Client: The target is the transcription regulator PadR N-terminal domain-containing protein: MHHAEDRPHPHHGHGGGRRQRFFGHGELRLVVLDILTRNASHGYELIKEIENLTQGHYTPSPGVIYPTLDFLQEQAFIEISEEESGRKKIAITEAGQQWLEENQEHLVHIQARIKARGVGHQLRKNPQMKRALDNFKAVLDLKVNHEEISPAQLKQIIGVIDRAALEISQMD

The starting minibinder is: MSELSEEEIREMMEELRRIVEAIKKAGPEEAKRLIPIAYEMIEELHQGMRAKGLDQEELFDLFMEVWSLQKKLQ

Here is the predicted structure of the unmutated complex.
């Protein structure tokens, strides 16, 4: 029981343990706008794009996406039109584009986090890789968090990590 | 049980379509009463259709319709 629990009540969609908090409110706003810069979207297409960005790990429900669309529309960052088919279409406005540009640094951090989460998942699917990563983490935790490590020792550990990363990056 | 059958999903989609049409024709007070019902049905259908891997394109079109109608009331 992950204690969960507690899904206290719908108000905090952070409720809890349903692993549902892939994005904070402000983060999903930027992600939605970024998707819309590539092309206007019908609602389902937007949901599928978010699912694709997260490699299938997150799909927003109607109840999650609705407050995001409300905010964006109220700020005039998106506009909604109707096609001949009767389907609603969402497009970014000039104001939305400007706001996205003003928040580009935050968007880059969000995108990096999405990518890192996907990479971590793939690495742990290989049993030998999972074992190696778990062992490394355990050793690092013991050294850094359970011993009185000096600043010089911490710098040495960081150097080891940096050298390993460089060596991996240079593999053919 | 809690999981909707495909038949129940089909029936709920038909009912949702009727409710959305009713919202379009309703005055403001009736629309305000019907909109929460539509959202609740949409959420339940989403969960059921996702659990069965069914295509949800129409469901989200109906969702966008309800949302658009609600914005016109405000």
């Amino acid at each position: 029981m992950h204690h969960a629990e507690d899904r206290p009540h719908p108000h905090h969609g952070h409720g809890g343990g349903r692993r549902q908090r892939f994005f904070g409110h402000g983060e999903l706003r930027l992600v939605v706008l970024d998707i819309l810069t590539r092309n206007a979207s019908h609602g389902y297409e937007l949901i599928k794009e978010i699912e694709n960005l997260t490699q299938g790990h997150y799909t927003p429900s109607p109840g999650v996406i609705y407050p995001t669309l409300d905010f964006l529309q109220e700020q005039a960052f998106i506009e909604i039109s109707e096609e001949e088919s009767g389907r609603k279409k969402i497009a970014i406005t000039e104001a939305g584009q400007q706001w996205l540009e003003e928040n580009q640094e935050h968007l880059v951090h969000i995108q990096a986090r999405i990518k890192a989460r996907g990479v971590g998942h793939q690495l742990r699917k290989n049993p030998q890789m999972k074992r190696a990563l778990d062992n490394f983490k355990a050793v690092l935790d013991l050294k850094v968090n359970h011993e009185e490590i000096s600043p010089a020792q911490l710098k040495q550990i960081i150097g080891v990590i940096d050298r390993a990363a460089l060596e991996i990056s240079q593999m053919d | 049980m809690s999981e909707l059958s495909e038949e129940e999903i089909r029936e709920m989609m038909e009912e949702l379509r009727r409710i959305v049409e009713a919202i379009k024709k309703a005055g403001p007070e009736e629309a305000k009463r019907l909109i929460p019902i539509a959202y609740e049905m949409i959420e339940e259908l989403h969960q059921g259709m996702r659990a069965k891997g069914l295509d949800q394109e129409e469901l989200f079109d109906l969702f966008m319709e309800v949302w658009s109608l609600q914005k016109k009331l405000q």

Consultant: Every structure and binding effect here is a computer prediction, not a measurement.

Client: Is Y39K/D61G worth making in the binder?

Consultant: Probably not; binding is predicted to fall. Lys39, in helix 2, still rests against the target's Tyr66, as the tyrosine did. Gly61, in helix 3, loses the aspartate's salt bridge to target Arg87, and the binder's Glu57, Phe60 and Met64 each lose a contact. Glycine may loosen that helix, but either mutation could be responsible.

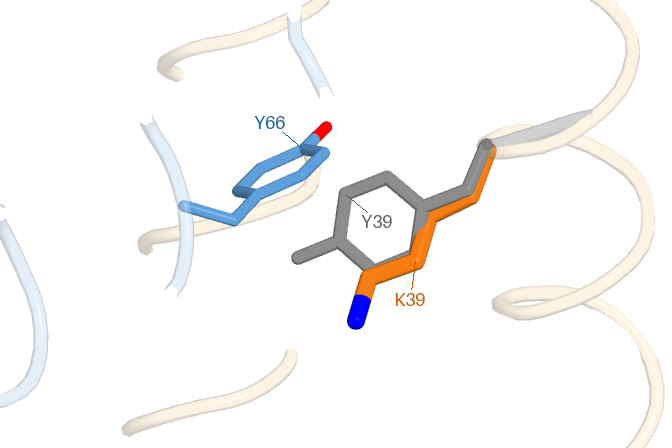
Y39K beside target Tyr66, with the old binder laid onto the new pose, the old side chain gray, the new one orange and the target blue. Each close-up shows one of several predicted models, with close polar atoms joined by dashes; a bond that most other predictions lack is treated as absent in the text.

Client: Which direction does affinity move with E57L/E65H?

Consultant: Downward, in the prediction. In helix 3, Leu57 keeps the contact with target Tyr44 but cannot pair with Arg87. His65 trades a salt bridge with target Lys88 for a hydrogen bond to the Gly86 backbone. Removing two acids opposite this basic strand plausibly explains the drop.

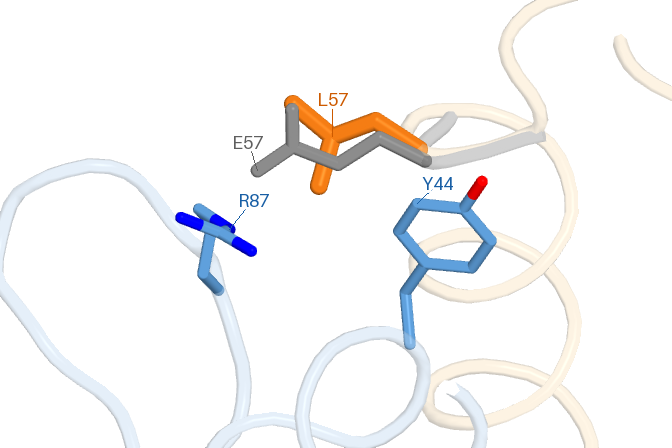
E57L with target Tyr44 and Arg87.

Client: Suppose E57K goes in alone. What happens to binding?

Consultant: Predicted binding decreases. Lysine still lies against the target's Tyr44, but the salt bridge to Arg87 is gone, suggesting that the negative charge contributes in this parent.

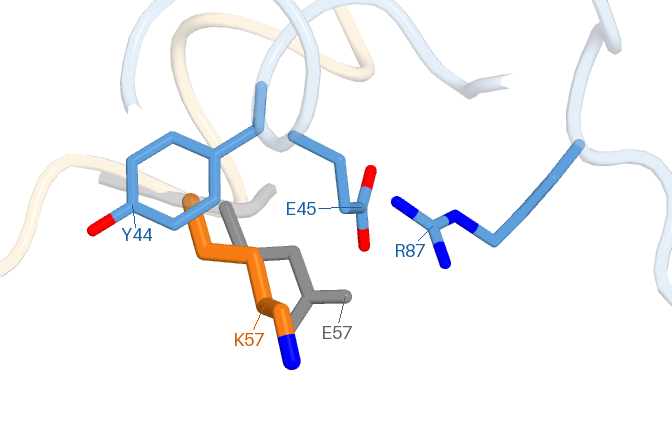
E57K with target Tyr44, Glu45 and Arg87.

Client: Is E43R/K71Y likely to strengthen binding?

Consultant: No, it is predicted to weaken it. In the parent, Glu43 in helix 2 hydrogen-bonds to the backbone of target Gly63, while Lys71 in helix 3 pairs with target Asp70 and Glu74. The variant cannot be placed reliably, so its contacts are unknown and the two effects cannot be separated.

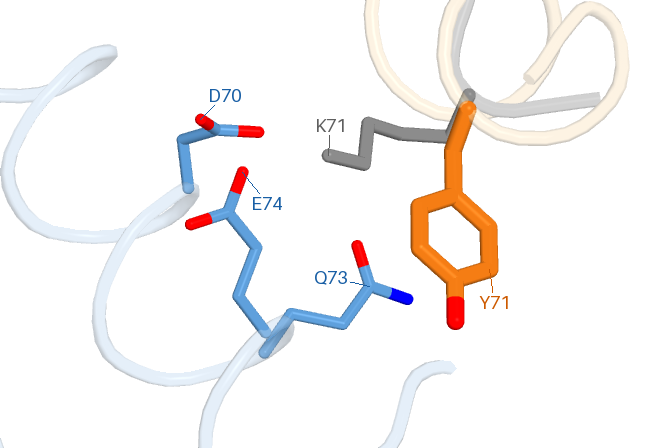
K71Y with target Asp70, Gln73 and Glu74.

Client: Would Q56E be worth it?

Consultant: Not for binding; no real change is expected. This residue sits in the loop before helix 3 and leans on the target's Tyr44. Glutamate has nearly the shape of glutamine and keeps that contact, apparently gaining nothing from its charge. The parent stays.

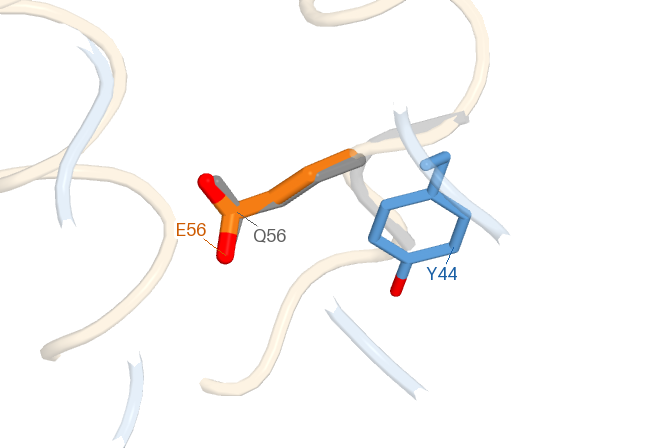
Q56E with target Tyr44.

Client: Which way does affinity go with F60L?

Consultant: Sharply downward, by prediction. The binder's Phe60, in helix 3, nestles among target Tyr44, Ile47 and Pro62. With leucine, no dependable bound arrangement emerges. Leucine is hydrophobic too, so I infer that this spot needs a larger or aromatic side chain.

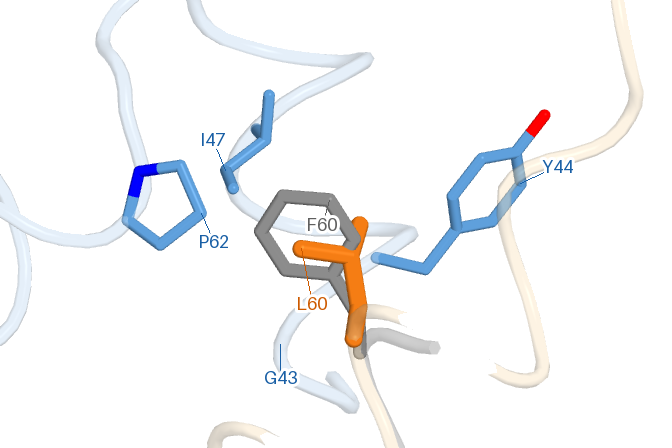
F60L with target Gly43, Tyr44, Ile47 and Pro62.

Client: What happens if E57I/F63Q is introduced?

Consultant: Modelled binding decreases greatly. Isoleucine removes the charge that pairs with target Arg87, and glutamine replaces a helix 3 ring lying against target Pro62, Ile65 and Tyr66. A polar amide should suit that hydrophobic surface poorly, but the variant's placement is uncertain and neither mutation is isolated.

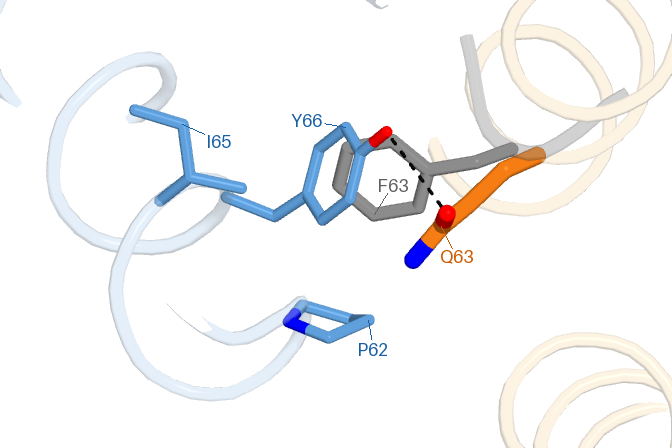
F63Q with target Pro62, Ile65 and Tyr66.

Client: Is E43N/E57F likely to tighten binding?

Consultant: No, the prediction is weaker binding. The parent's two glutamates engage the target's Gly63 backbone and Arg87. Asparagine is shorter and phenylalanine cannot form a salt bridge, so both interactions may suffer. The modelled complex is too uncertain to tell.

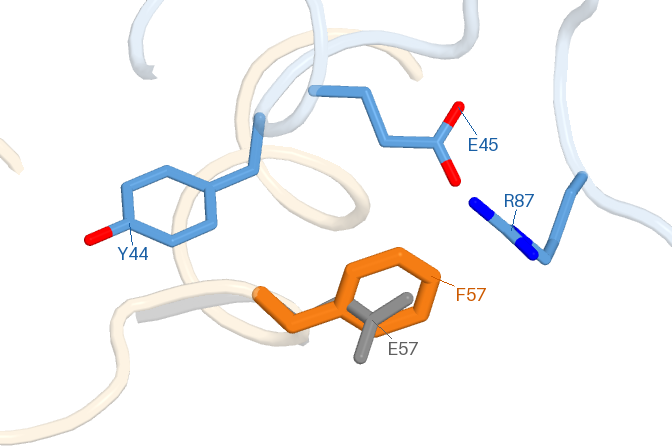
E57F with target Tyr44, Glu45 and Arg87.

Client: Is there a case for Q56H?

Consultant: Probably not; a loss of binding is predicted, and the binder finds no trustworthy position. Glutamine and glutamate both fit against target Tyr44, so histidine's stiffer ring may be awkward in this loop, though no contact shows that.

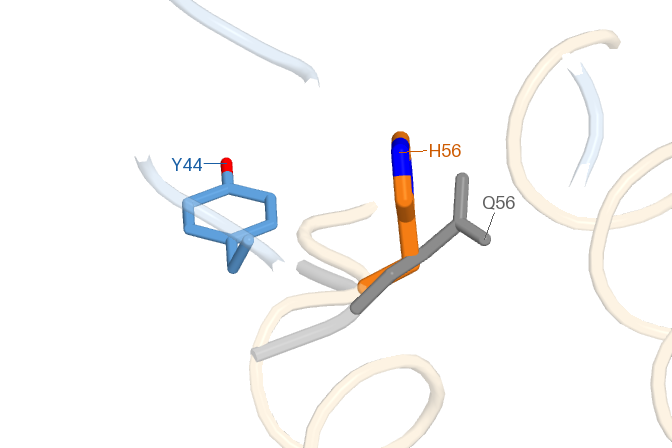
Q56H with target Tyr44.

Client: Where does D61P take the affinity?

Consultant: A long way down, according to the prediction, with no clear binding arrangement. Proline gives up the salt bridge to target Arg87. So did glycine in a variant that fell less, which suggests that proline also distorts helix 3, right beside the binder's Phe60.

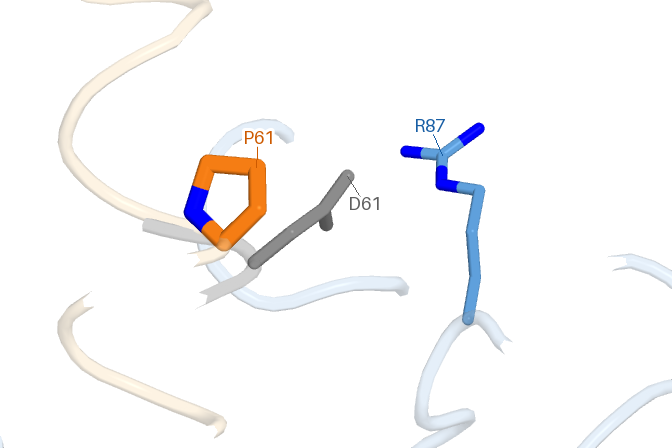
D61P with target Arg87.

Client: Say K71R goes in. What does binding do?

Consultant: It is predicted to stay put. Arginine keeps lysine's salt bridges with target Asp70 and Glu74, and also touches and hydrogen-bonds to Gln73. The extra contacts bring no evident benefit, so the parent is unchanged.

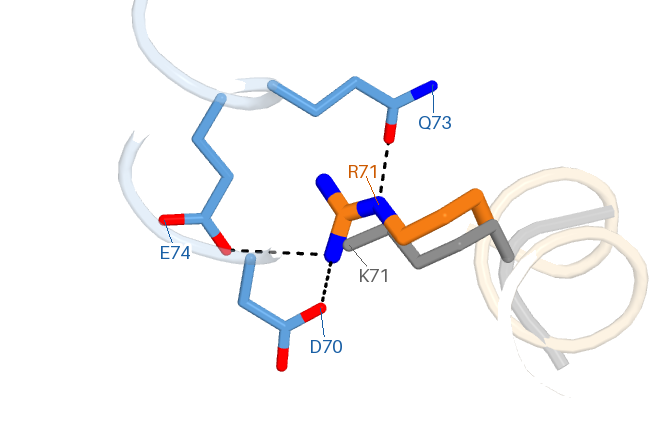
K71R with target Asp70, Gln73 and Glu74.

Client: Is K71G likely to strengthen binding?

Consultant: No, it is predicted to be neutral. Glycine loses both salt bridges and makes no lasting contact, while the binder's Trp67 picks up target Ile90. Those bridges appear dispensable, perhaps because charges near the end of a helix are well solvated anyway. Again the parent stays.

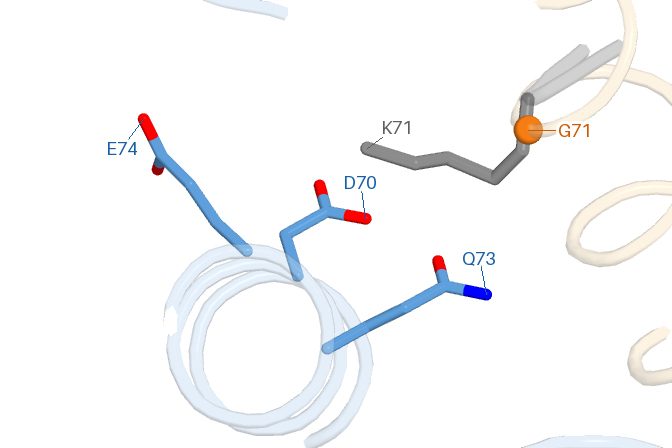
K71G with target Asp70, Gln73 and Glu74.

Client: What about W67F? Worth it?

Consultant: Probably, yes. A large gain in binding is predicted. Trp67, in helix 3, lies against target Tyr66, Leu69, Gln73 and Ile80 and hydrogen-bonds to Asp70. Phenylalanine gives up that bond and the Gln73 contact, but keeps the three hydrophobic partners and rests against Asp70. The binder's Met64 now reaches Ile80 too. The smaller ring may let the helix settle more snugly. This variant becomes the parent.

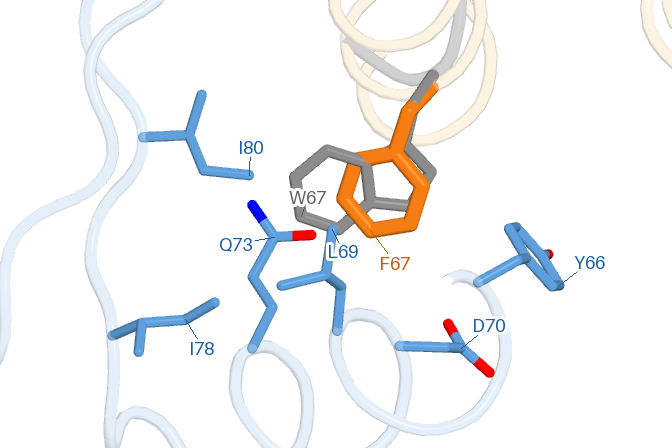
W67F with target Tyr66, Leu69, Asp70, Gln73, Ile78 and Ile80.

Client: On that parent, which direction does affinity move with E57K/E65D?

Consultant: Nowhere much, in the prediction. Lys57 stays on target Tyr44 but puts a positive charge near Arg87, where there was a salt bridge. Asp65 pairs with target Lys88, which Glu65 only grazes in this parent, and the binder's Lys72 no longer sits close to that like charge. These effects may cancel, or the Phe67 parent may simply tolerate E57K better. Neither mutation is kept.

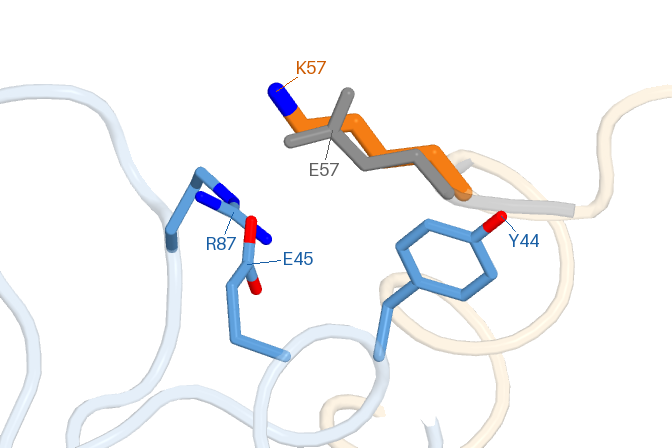
E57K with target Tyr44, Glu45 and Arg87.

Client: And if F60W/S68F is introduced, what happens to binding?

Consultant: Predicted binding increases. Trp60 keeps target Tyr44, Ile47 and Pro62 and adds Ser61 and Ile65. Further along helix 3, Ser68 touched only target Lys88, whereas Phe68 also covers Ile80 and Ser81. The binder's Asp55 gains a hydrogen bond to Tyr44, its Glu65 pairs with Lys88 again, and its Lys72 is no longer near Lys88. Both larger rings plausibly bury more surface, though neither can be credited alone. Both are carried forward.

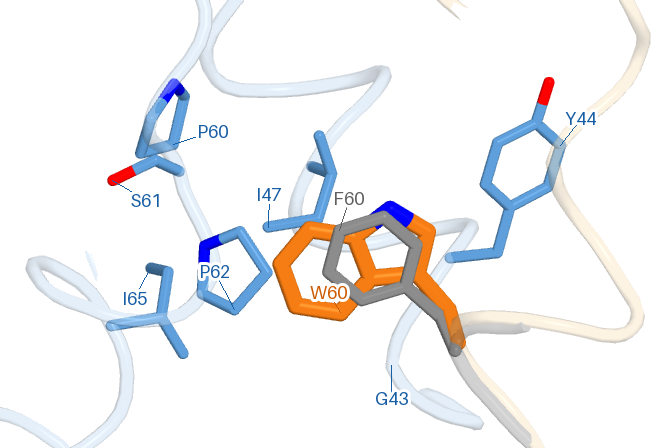
F60W with target Gly43, Tyr44, Ile47, Pro60, Ser61, Pro62 and Ile65.

Client: Which design is best overall?

Consultant: The one with F60W/W67F/S68F. It has a confidently modelled interface and is predicted to bind far better than the start: MSELSEEEIREMMEELRRIVEAIKKAGPEEAKRLIPIAYEMIEELHQGMRAKGLDQEELWDLFMEVFFLQKKLQ

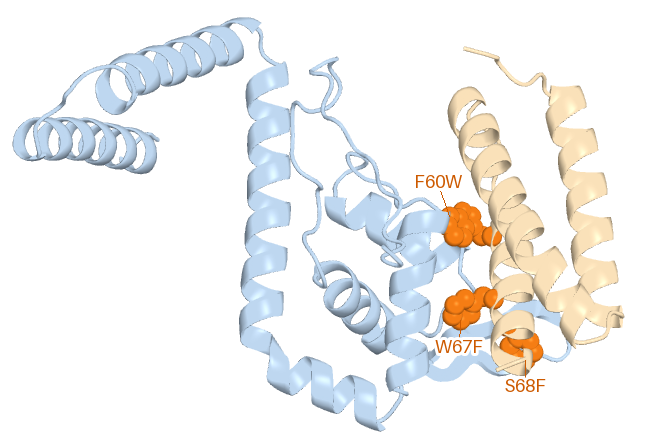
The whole final complex, with the target pale blue, the binder pale orange and the side chains that differ from the start as orange spheres.

Client: So what does this target want from a binder?

Consultant: The predictions favor a hydrophobic face on helix 3, with each ring sized to its site. Binder position 60 needs a large aromatic against target Tyr44, Ile47 and Pro62. Position 67 does much better with phenylalanine than tryptophan against Tyr66, Leu69 and Ile80, even at the cost of a hydrogen bond. Phe63 and Met64 fill the space between them, and Phe68, seen only together with Trp60, extends the face onto the target's strand.

Around that core, the predictions lean toward acids at binder positions 57, 61 and 65, facing target Arg87 and Lys88, although Glu57 is not essential in every background. Glu43 seems worth keeping for its bond to the target's Gly63 backbone, but it never changes alone. Position 56 accepts glutamine or glutamate, and position 71 accepts lysine, arginine or glycine.

Avoid leucine at 60, proline at 61 and histidine at 56. Be wary of a polar residue at 63, and of assuming that more polar contacts mean tighter predicted binding.